# A helical minibinder against a DUF7344 protein of Haladaptatus

## The starting design and its site

The starting design is an 86-residue minibinder of four helices, the fourth of which lies along a largely hydrophobic patch on a DUF7344 domain-containing protein from an unclassified Haladaptatus.

Target: MSSDFTGVPGANSKNDDVHSDDLDAMMAVLADYRRRYVLYHLRNCETPVEREELADRIIDWDDRTTEHDKPDVLTELHHKHIPKLEEAGIIERDGERVLLDESDVPITSYLDLIRELEPSTSF

Starting design: MKKKLSKEALEVLKKYRKFEKEIFKEYGEGSKEYAEFNYNIAKDLYEVYDEDVSEEELKKELKKISIIGAVFILKYIREQLKKKKQ

In silico complex, binder last:
Amino acid sequence: MSSDFTGVPGANSKNDDVHSDDLDAMMAVLADYRRRYVLYHLRNCETPVEREELADRIIDWDDRTTEHDKPDVLTELHHKHIPKLEEAGIIERDGERVLLDESDVPITSYLDLIRELEPSTSF
Amino acid sequence: MKKKLSKEALEVLKKYRKFEKEIFKEYGEGSKEYAEFNYNIAKDLYEVYDEDVSEEELKKELKKISIIGAVFILKYIREQLKKKKQ
């Protein structure tokens, strides 16, 4: 018995929705490791969260950055990461703070899977 | 005793590493072309995947490629093996 394409991830979608905009959008969000760090933090703490706290977590978790890099990290968060997460419908803004969109988006299941595959790095 | 991925499976992963950078550079991570490439690699890997190879052994090799490809492959293989047991 031949398999069809039902193995592609997605909420209740069948083959024609397997390559859907939701999957493509999810992969665009998950490609950037700093964006993944933001999502890991938002999942594990009480929200809403200040942008400065997100920058602090990126610096803490990324061995390649230091406190000296914080202005650049904040700039990247403001202009790149937060807009991309918001465009994907994964976060909401609350003034200057952000929170996960709590509508049971499939992002949490993908984050669990991605964490299994991250290089050996403690968070 | 842990069974390793076959030479055929490792060749699929080598093909991924060879072409993924070109596809990513040309089309970007949000493109349909990049998504289709990752999906097709997952499908190709499953076709040569020996189910006696543990998931832990598979993950060792998947950590050597991009996280996007690793996710597509692992999720696809898990779903296919689940369907096979039903």

From helix 4, binder residues I67, I68, A70, V71, F72 and L74 cover the target's L23, M27, L30, A31, L113, I114 and L117. Helix 3 adds the binder's L62 against target L117, and binder K59 and R78 form salt bridges with target E116. On the other flank, helix 2 meets the target's H19.

All structures here are computed models, and every binding outcome is a prediction drawn from them, not a measurement. Each round applies mutations to the best binder so far, called the parent, and is judged against it.

## Helix 4 and its flanking contacts

Round 1 makes V71A, which is expected to leave affinity about unchanged. The valine touches the target's L113 and I114, while the alanine reaches only L113. The binder also moves, taking its L62 off target L117. These contacts appear dispensable here, but the mutation is not kept.

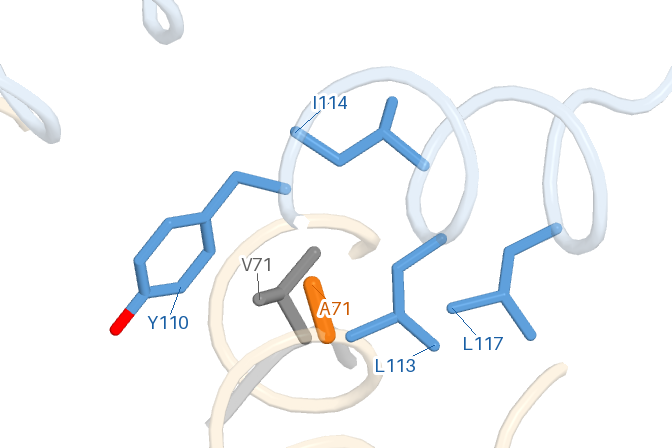
V71A beside target Y110, L113, I114 and L117, with the old side chain in gray, the new in orange and the target's residues in blue. Throughout, dashed lines are the polar contacts of just the one model drawn; the text goes by what most predictions agree on, which may be fewer bonds.

Round 2 combines E29P, Y39F and K43G and comes out behind in the prediction. In the parent, loop residue E29 rests against target A28 and A31, Y39 meets target H19, and K43 has no lasting partner. The variant cannot be placed reliably. Proline may constrain the loop, or glycine loosen helix 2.

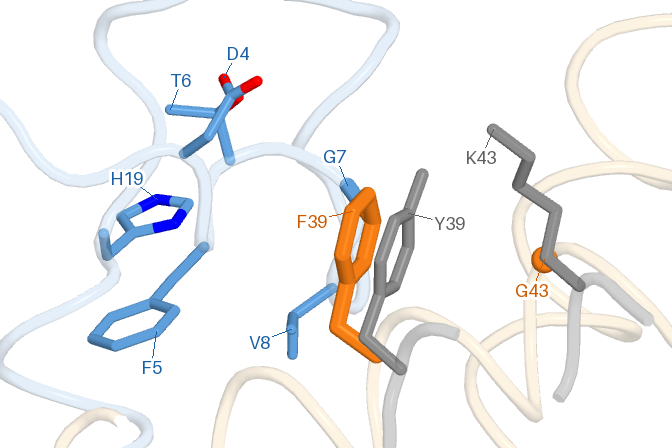
Y39F and K43G near target F5, V8 and H19.

The pair I67W and I68W, in round 3, is expected to reduce affinity. The first isoleucine lies against target I114 and L117, the second against M27, L30 and A31. No dependable arrangement emerges with the tryptophans, whose rings are perhaps too bulky for this surface.

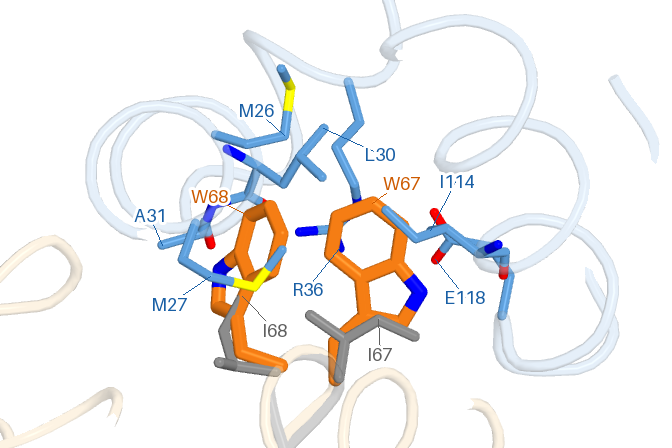
I67W and I68W laid onto the parent's pose, near target M27, L30, A31 and I114.

With G30E, R78K and E79R, round 4 falls far behind in the prediction, and the binder's position becomes uncertain. G30 only grazes target D24 and A28, and E79 has no regular contact. A glutamate near that aspartate could be repelled, while lysine may not reproduce the bridge from R78 to target E116.

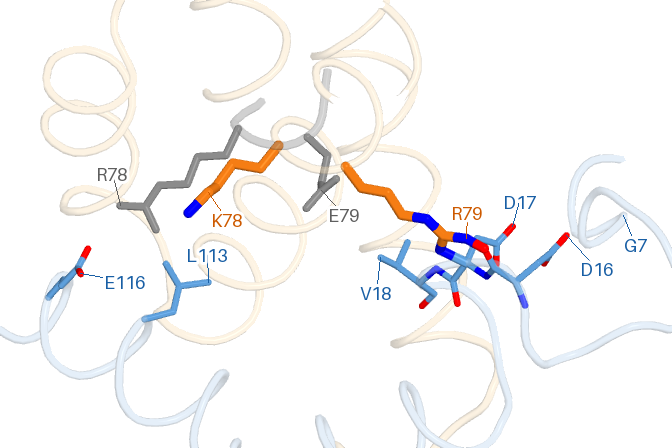
R78K and E79R near target D16, D17, V18 and E116.

Round 5 introduces E29D, I68V and K75R and finishes level with the parent in the prediction. The shorter aspartate only brushes target A28 and A31, and the valine keeps A31 but gives up M27 and L30. As the binder shifts, R75 adds target P9 to the lysine's partners Y110 and L113, and binder A35 meets target D24. Gains may offset losses, and the parent stays.

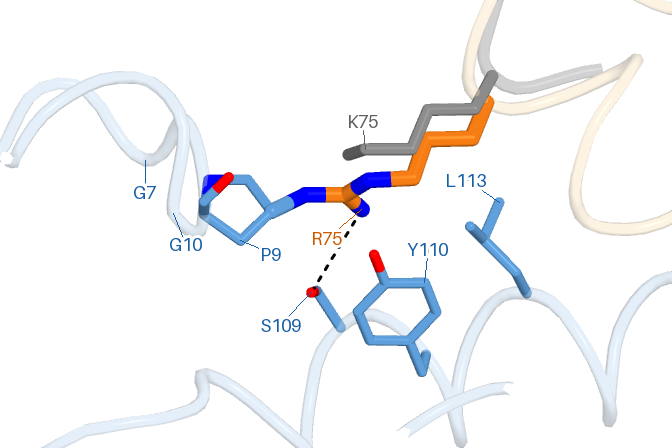
K75R beside target P9, Y110 and L113.

In round 6, L62F, A70S and F72A are expected to reduce affinity greatly. L62 and A70 both adjoin target L117, and F72 covers target L23 and M27. The new complex is too uncertain to read, but removing an aromatic ring and putting a hydroxyl beside a leucine could each weaken hydrophobic burial.

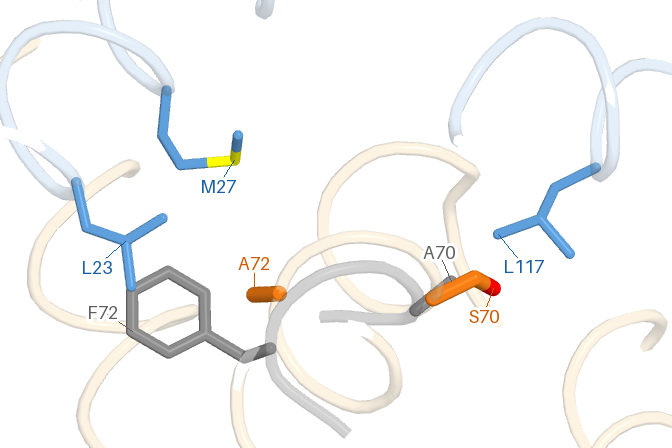
F72A and A70S with target L23, M27 and L117.

Round 7, with K59F, L74I and K75D, comes out far behind in the prediction, without a trustworthy placement. Phenylalanine cannot keep the salt bridge from K59 to target E116. Isoleucine alters the shape lying against target L113 and L117, and aspartate brings a short acid to target Y110 and L113. Any of these could contribute.

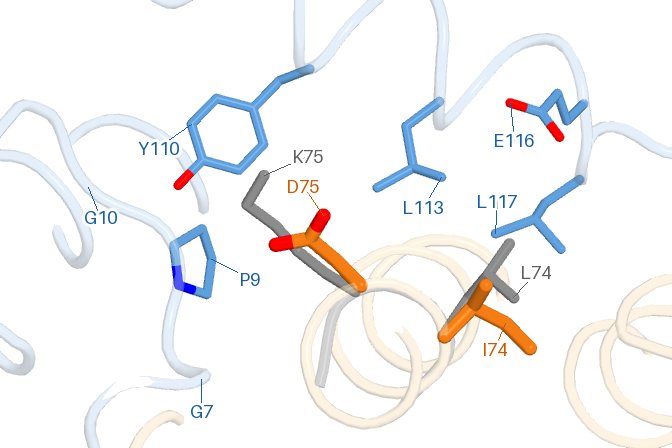
K75D and L74I laid onto the parent's pose, near target Y110, L113, E116 and L117.

Lower affinity is expected from I68H, E79L and K83A in round 8, which yields no reliable arrangement. Of the three parent residues, only I68 consistently touches the target. A polar histidine may suit its partners M27, L30 and A31 poorly, though that mutation is not tested alone.

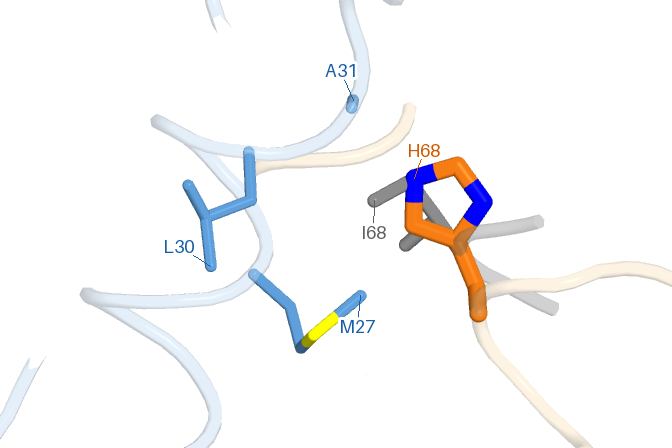
I68H facing target M27, L30 and A31.

## The two sides of the hydrophobic patch

Round 9 pairs Y39R with K75H and is expected to enhance affinity. The binder repositions, and position 39 in helix 2 exchanges the tyrosine's contact with target H19 for a salt bridge to target D24. H75 only skims target V18 and L113, where the lysine leaned on Y110 and L113. The new charge pair is a plausible cause, although the two effects cannot be separated. Both mutations enter the parent.

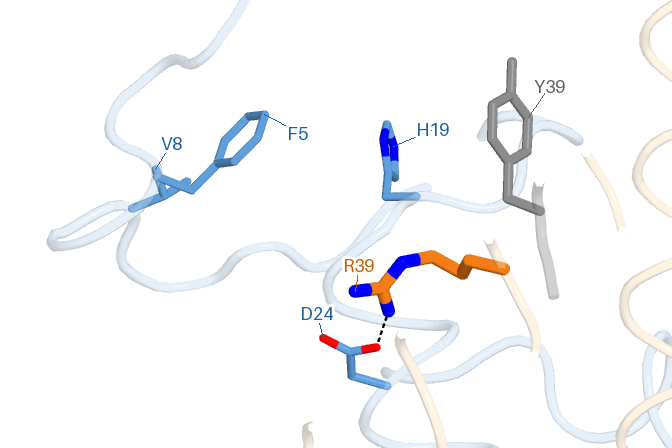
Y39R near target H19 and D24.

L62E, alone in round 10, is expected to reduce affinity sharply. The leucine in helix 3 sits against target L117, and with glutamate the model finds no convincing placement. A charge probably fits badly in this nonpolar setting, and it may also disturb the binder's own fold.

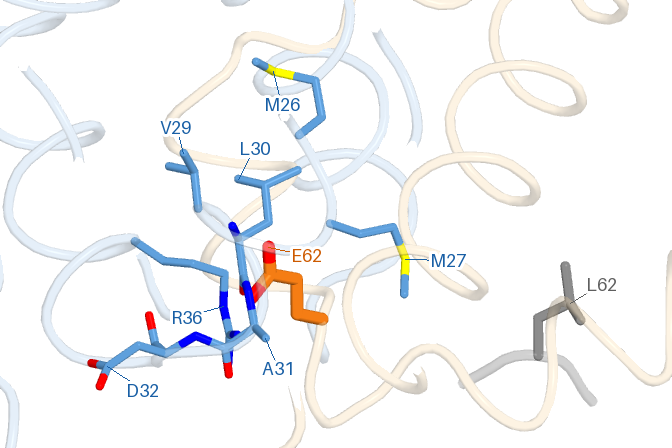
L62E laid onto the parent's pose, with target M27, L30, A31 and R36 drawn.

## The middle of helix 4

Round 11 makes I68P and H75A, with no real change in predicted affinity. Proline keeps target A31 but loses M27, and alanine, like the histidine, makes only glancing contacts. The binder settles differently, and its E79 gains a hydrogen bond to target S20, which may compensate. Neither mutation is retained.

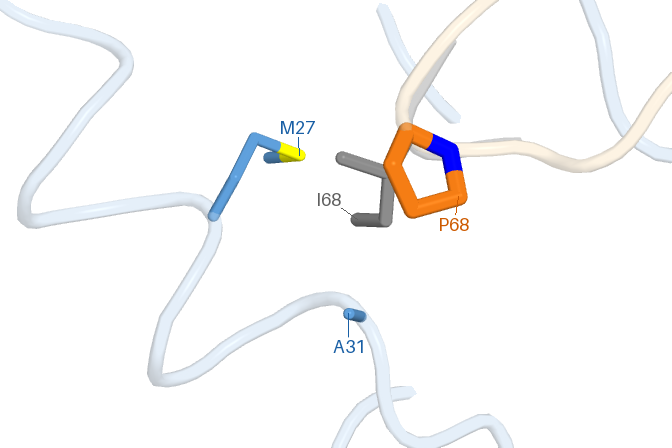
I68P beside target M27 and A31, with the old binder laid onto the new pose.

V71A returns in round 12 and comes out ahead in the prediction. The valine's contacts with target L113 and I114 become alanine contacts with M27 and L113. A smaller side chain may let helix 4 nestle closer to the methionine. Since this mutation was neutral in round 1, its benefit appears to depend on the background that now includes R39 and H75. A71 is carried forward.

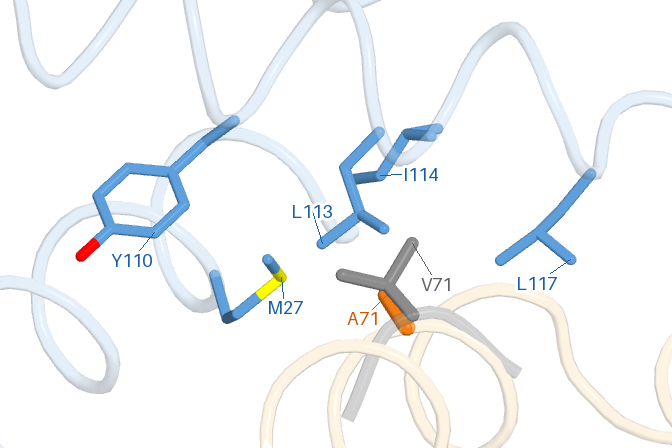
V71A among target M27, L113, I114 and L117.

Round 13 combines A71V, I73S and K85N and is expected to reduce affinity. The restored valine adds target I114 and L117 to the alanine's partners, and binder K59 also reaches L117, so broader contact is evidently no guarantee. Positions 73 and 85 stay clear of the target. The outcome agrees with round 12, though serine could also weaken the binder's fold.

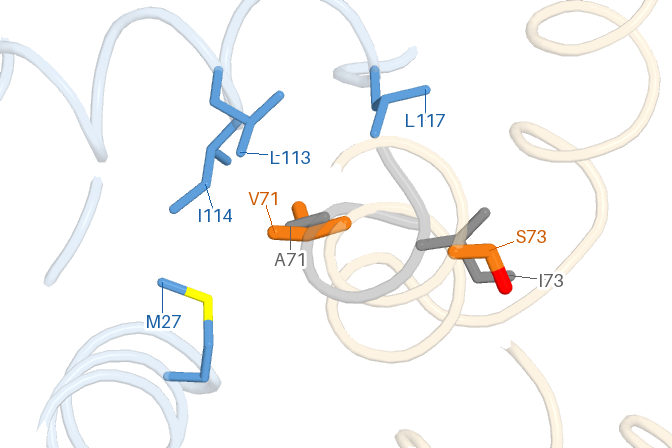
A71V and I73S, with target M27, L113, I114 and L117.

Round 14 applies I68P alone, and it falls behind in the prediction. Contact with target M27 again disappears, leaving A31, and proline also lacks the backbone amide hydrogen that helices use. Unlike round 11, this variant has A71 and H75 and gains no compensating bond, which may explain the difference.

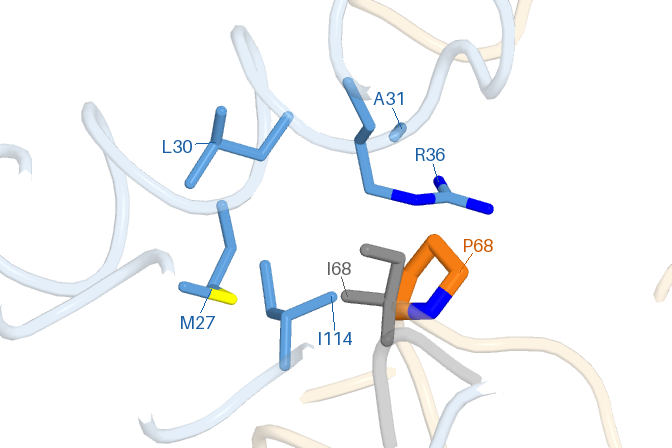
I68P near target M27, L30 and A31.

## The centre and rim together

In round 15, R39E and A70P are expected to lower affinity considerably. The charge reversal removes the bridge to target D24, leaving glutamate against target L23, while proline scarcely reaches the alanine's partner L117. The binder shifts, bringing helix 2 onto target L23 and M27 but pulling its A71 off M27 and its L74 off L117. Both acid repulsion and a distorted helix 4 are plausible causes.

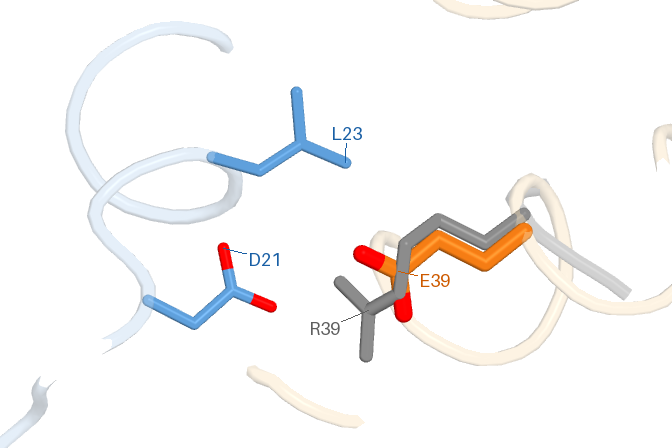
R39E near target D21 and L23, with the old binder laid onto the new pose.

L62F and A71I put round 16 far behind in the prediction. Both larger residues touch more of the target: phenylalanine adds L113, and isoleucine adds Y110 and I114. Yet the binder is displaced, gaining contact with target F5 while its K59 no longer rests against target E116 and its I67 leaves E118. The added bulk may prevent close seating.

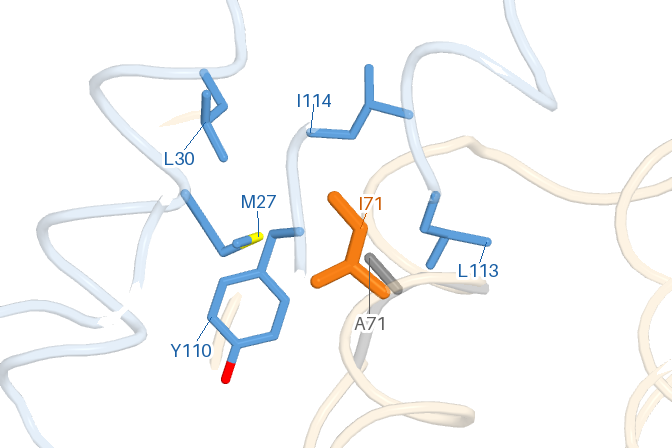
A71I among target M27, Y110, L113 and I114, with the old binder laid onto the new pose.

Round 17 brings R39H and I68M, which are expected to reduce affinity. Histidine loses the salt bridge to target D24 and finds no substitute. Methionine extends the isoleucine's reach to target L30 and I114, but the binder moves, separating its A71 from target M27 and L113 and its H75 from L23. These losses seem to outweigh the gain.

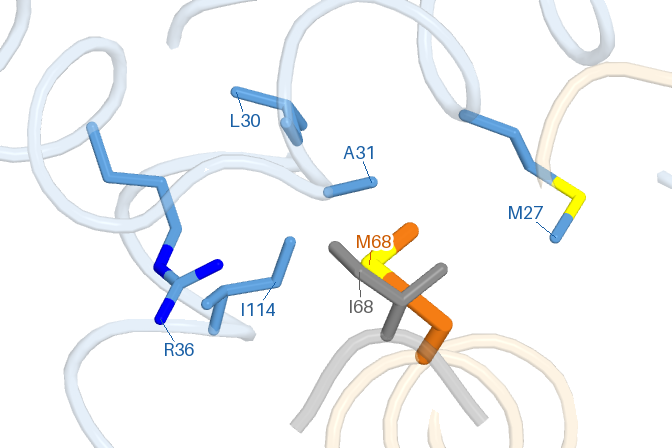
I68M beside target M27, L30, A31 and I114.

The prediction places round 18, with E29D, E55V and K83F, far behind the parent. Aspartate still meets target A31 but loses the salt bridge that E29 makes with target R35 in this parent. Valine removes an unfavorable charge near target E116, position 83 stays out of contact, and in the altered arrangement binder R39 hydrogen-bonds to target S20. Since E29D was part of a neutral variant in round 5, the contacts explain this large drop only in part.

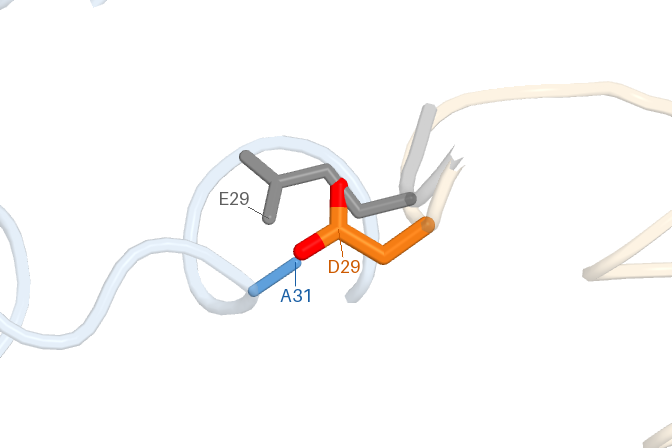
E29D beside target A31, with the old binder laid onto the new pose.

Round 19 makes I23Y, I41R and Q80K and is expected to enhance affinity. Where glutamine had no lasting partner, K80 in helix 4 forms a salt bridge with target D17 and lies against V18. Binder positions 23 and 41 remain out of contact, though they could act through the fold. The binder readjusts, so that its K43 meets target S13 and its H75 settles on target L113, while its K63 leaves target L117 and its A71 leaves L113. The new bridge is an attractive but unproven explanation, and all three mutations are kept.

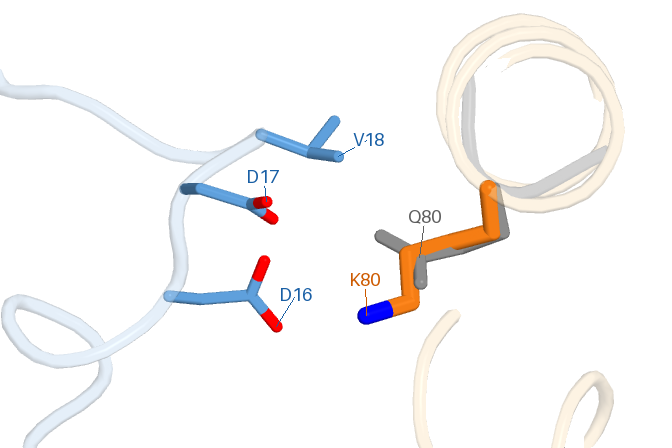
Q80K beside target D16, D17 and V18, with the old binder laid onto the new pose.

## The interface as a whole

The round 19 variant is the best design overall. It carries I23Y, Y39R, I41R, V71A, K75H and Q80K, has a confidently modelled interface, and comes out far ahead of the starting design in the prediction.

Final design: MKKKLSKEALEVLKKYRKFEKEYFKEYGEGSKEYAEFNRNRAKDLYEVYDEDVSEEELKKELKKISIIGAAFILHYIREKLKKKKQ

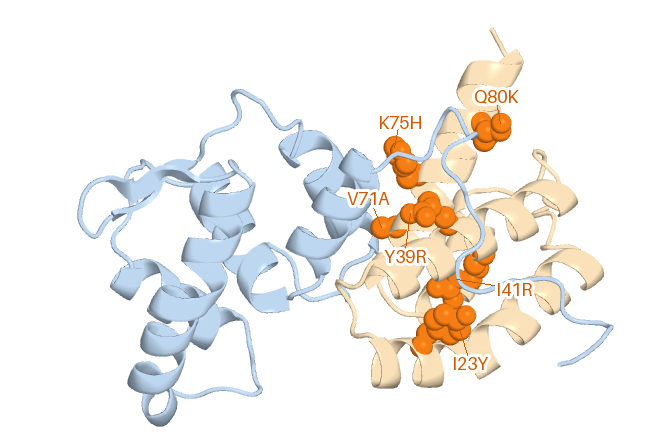
The whole final complex, with the target in pale blue, the binder in pale orange and the side chains that differ from the start as orange spheres.

The predictions favor a closely fitted hydrophobic face on helix 4. Binder I67, I68 and L74 supply medium aliphatic side chains, and F72 an aromatic ring, against the target's L23, M27, A31, L113, I114 and L117. Small residues suit binder positions 70 and 71, with alanine preferred at 71 once R39 and H75 are present.

Around this centre, the models favor positive charges facing the target's acids: binder R39 with D24, K59 and R78 with E116, and K80 and K83 with D17. Binder Y76 also hydrogen-bonds to target D16, and helix 1 cradles target F5. Most of these roles are inferred from contacts and combined mutations.

The clearest things to avoid, each predicted to be harmful alone, are glutamate at binder position 62 and, in the A71 background, proline at 68. Combined mutations also argue against extra bulk at 62, 67, 68 or 71, removal of the ring at 72, and loss of the positive charge at 39. In these predictions, a side chain that touches more of the target matters less than one that lets the whole helix sit well.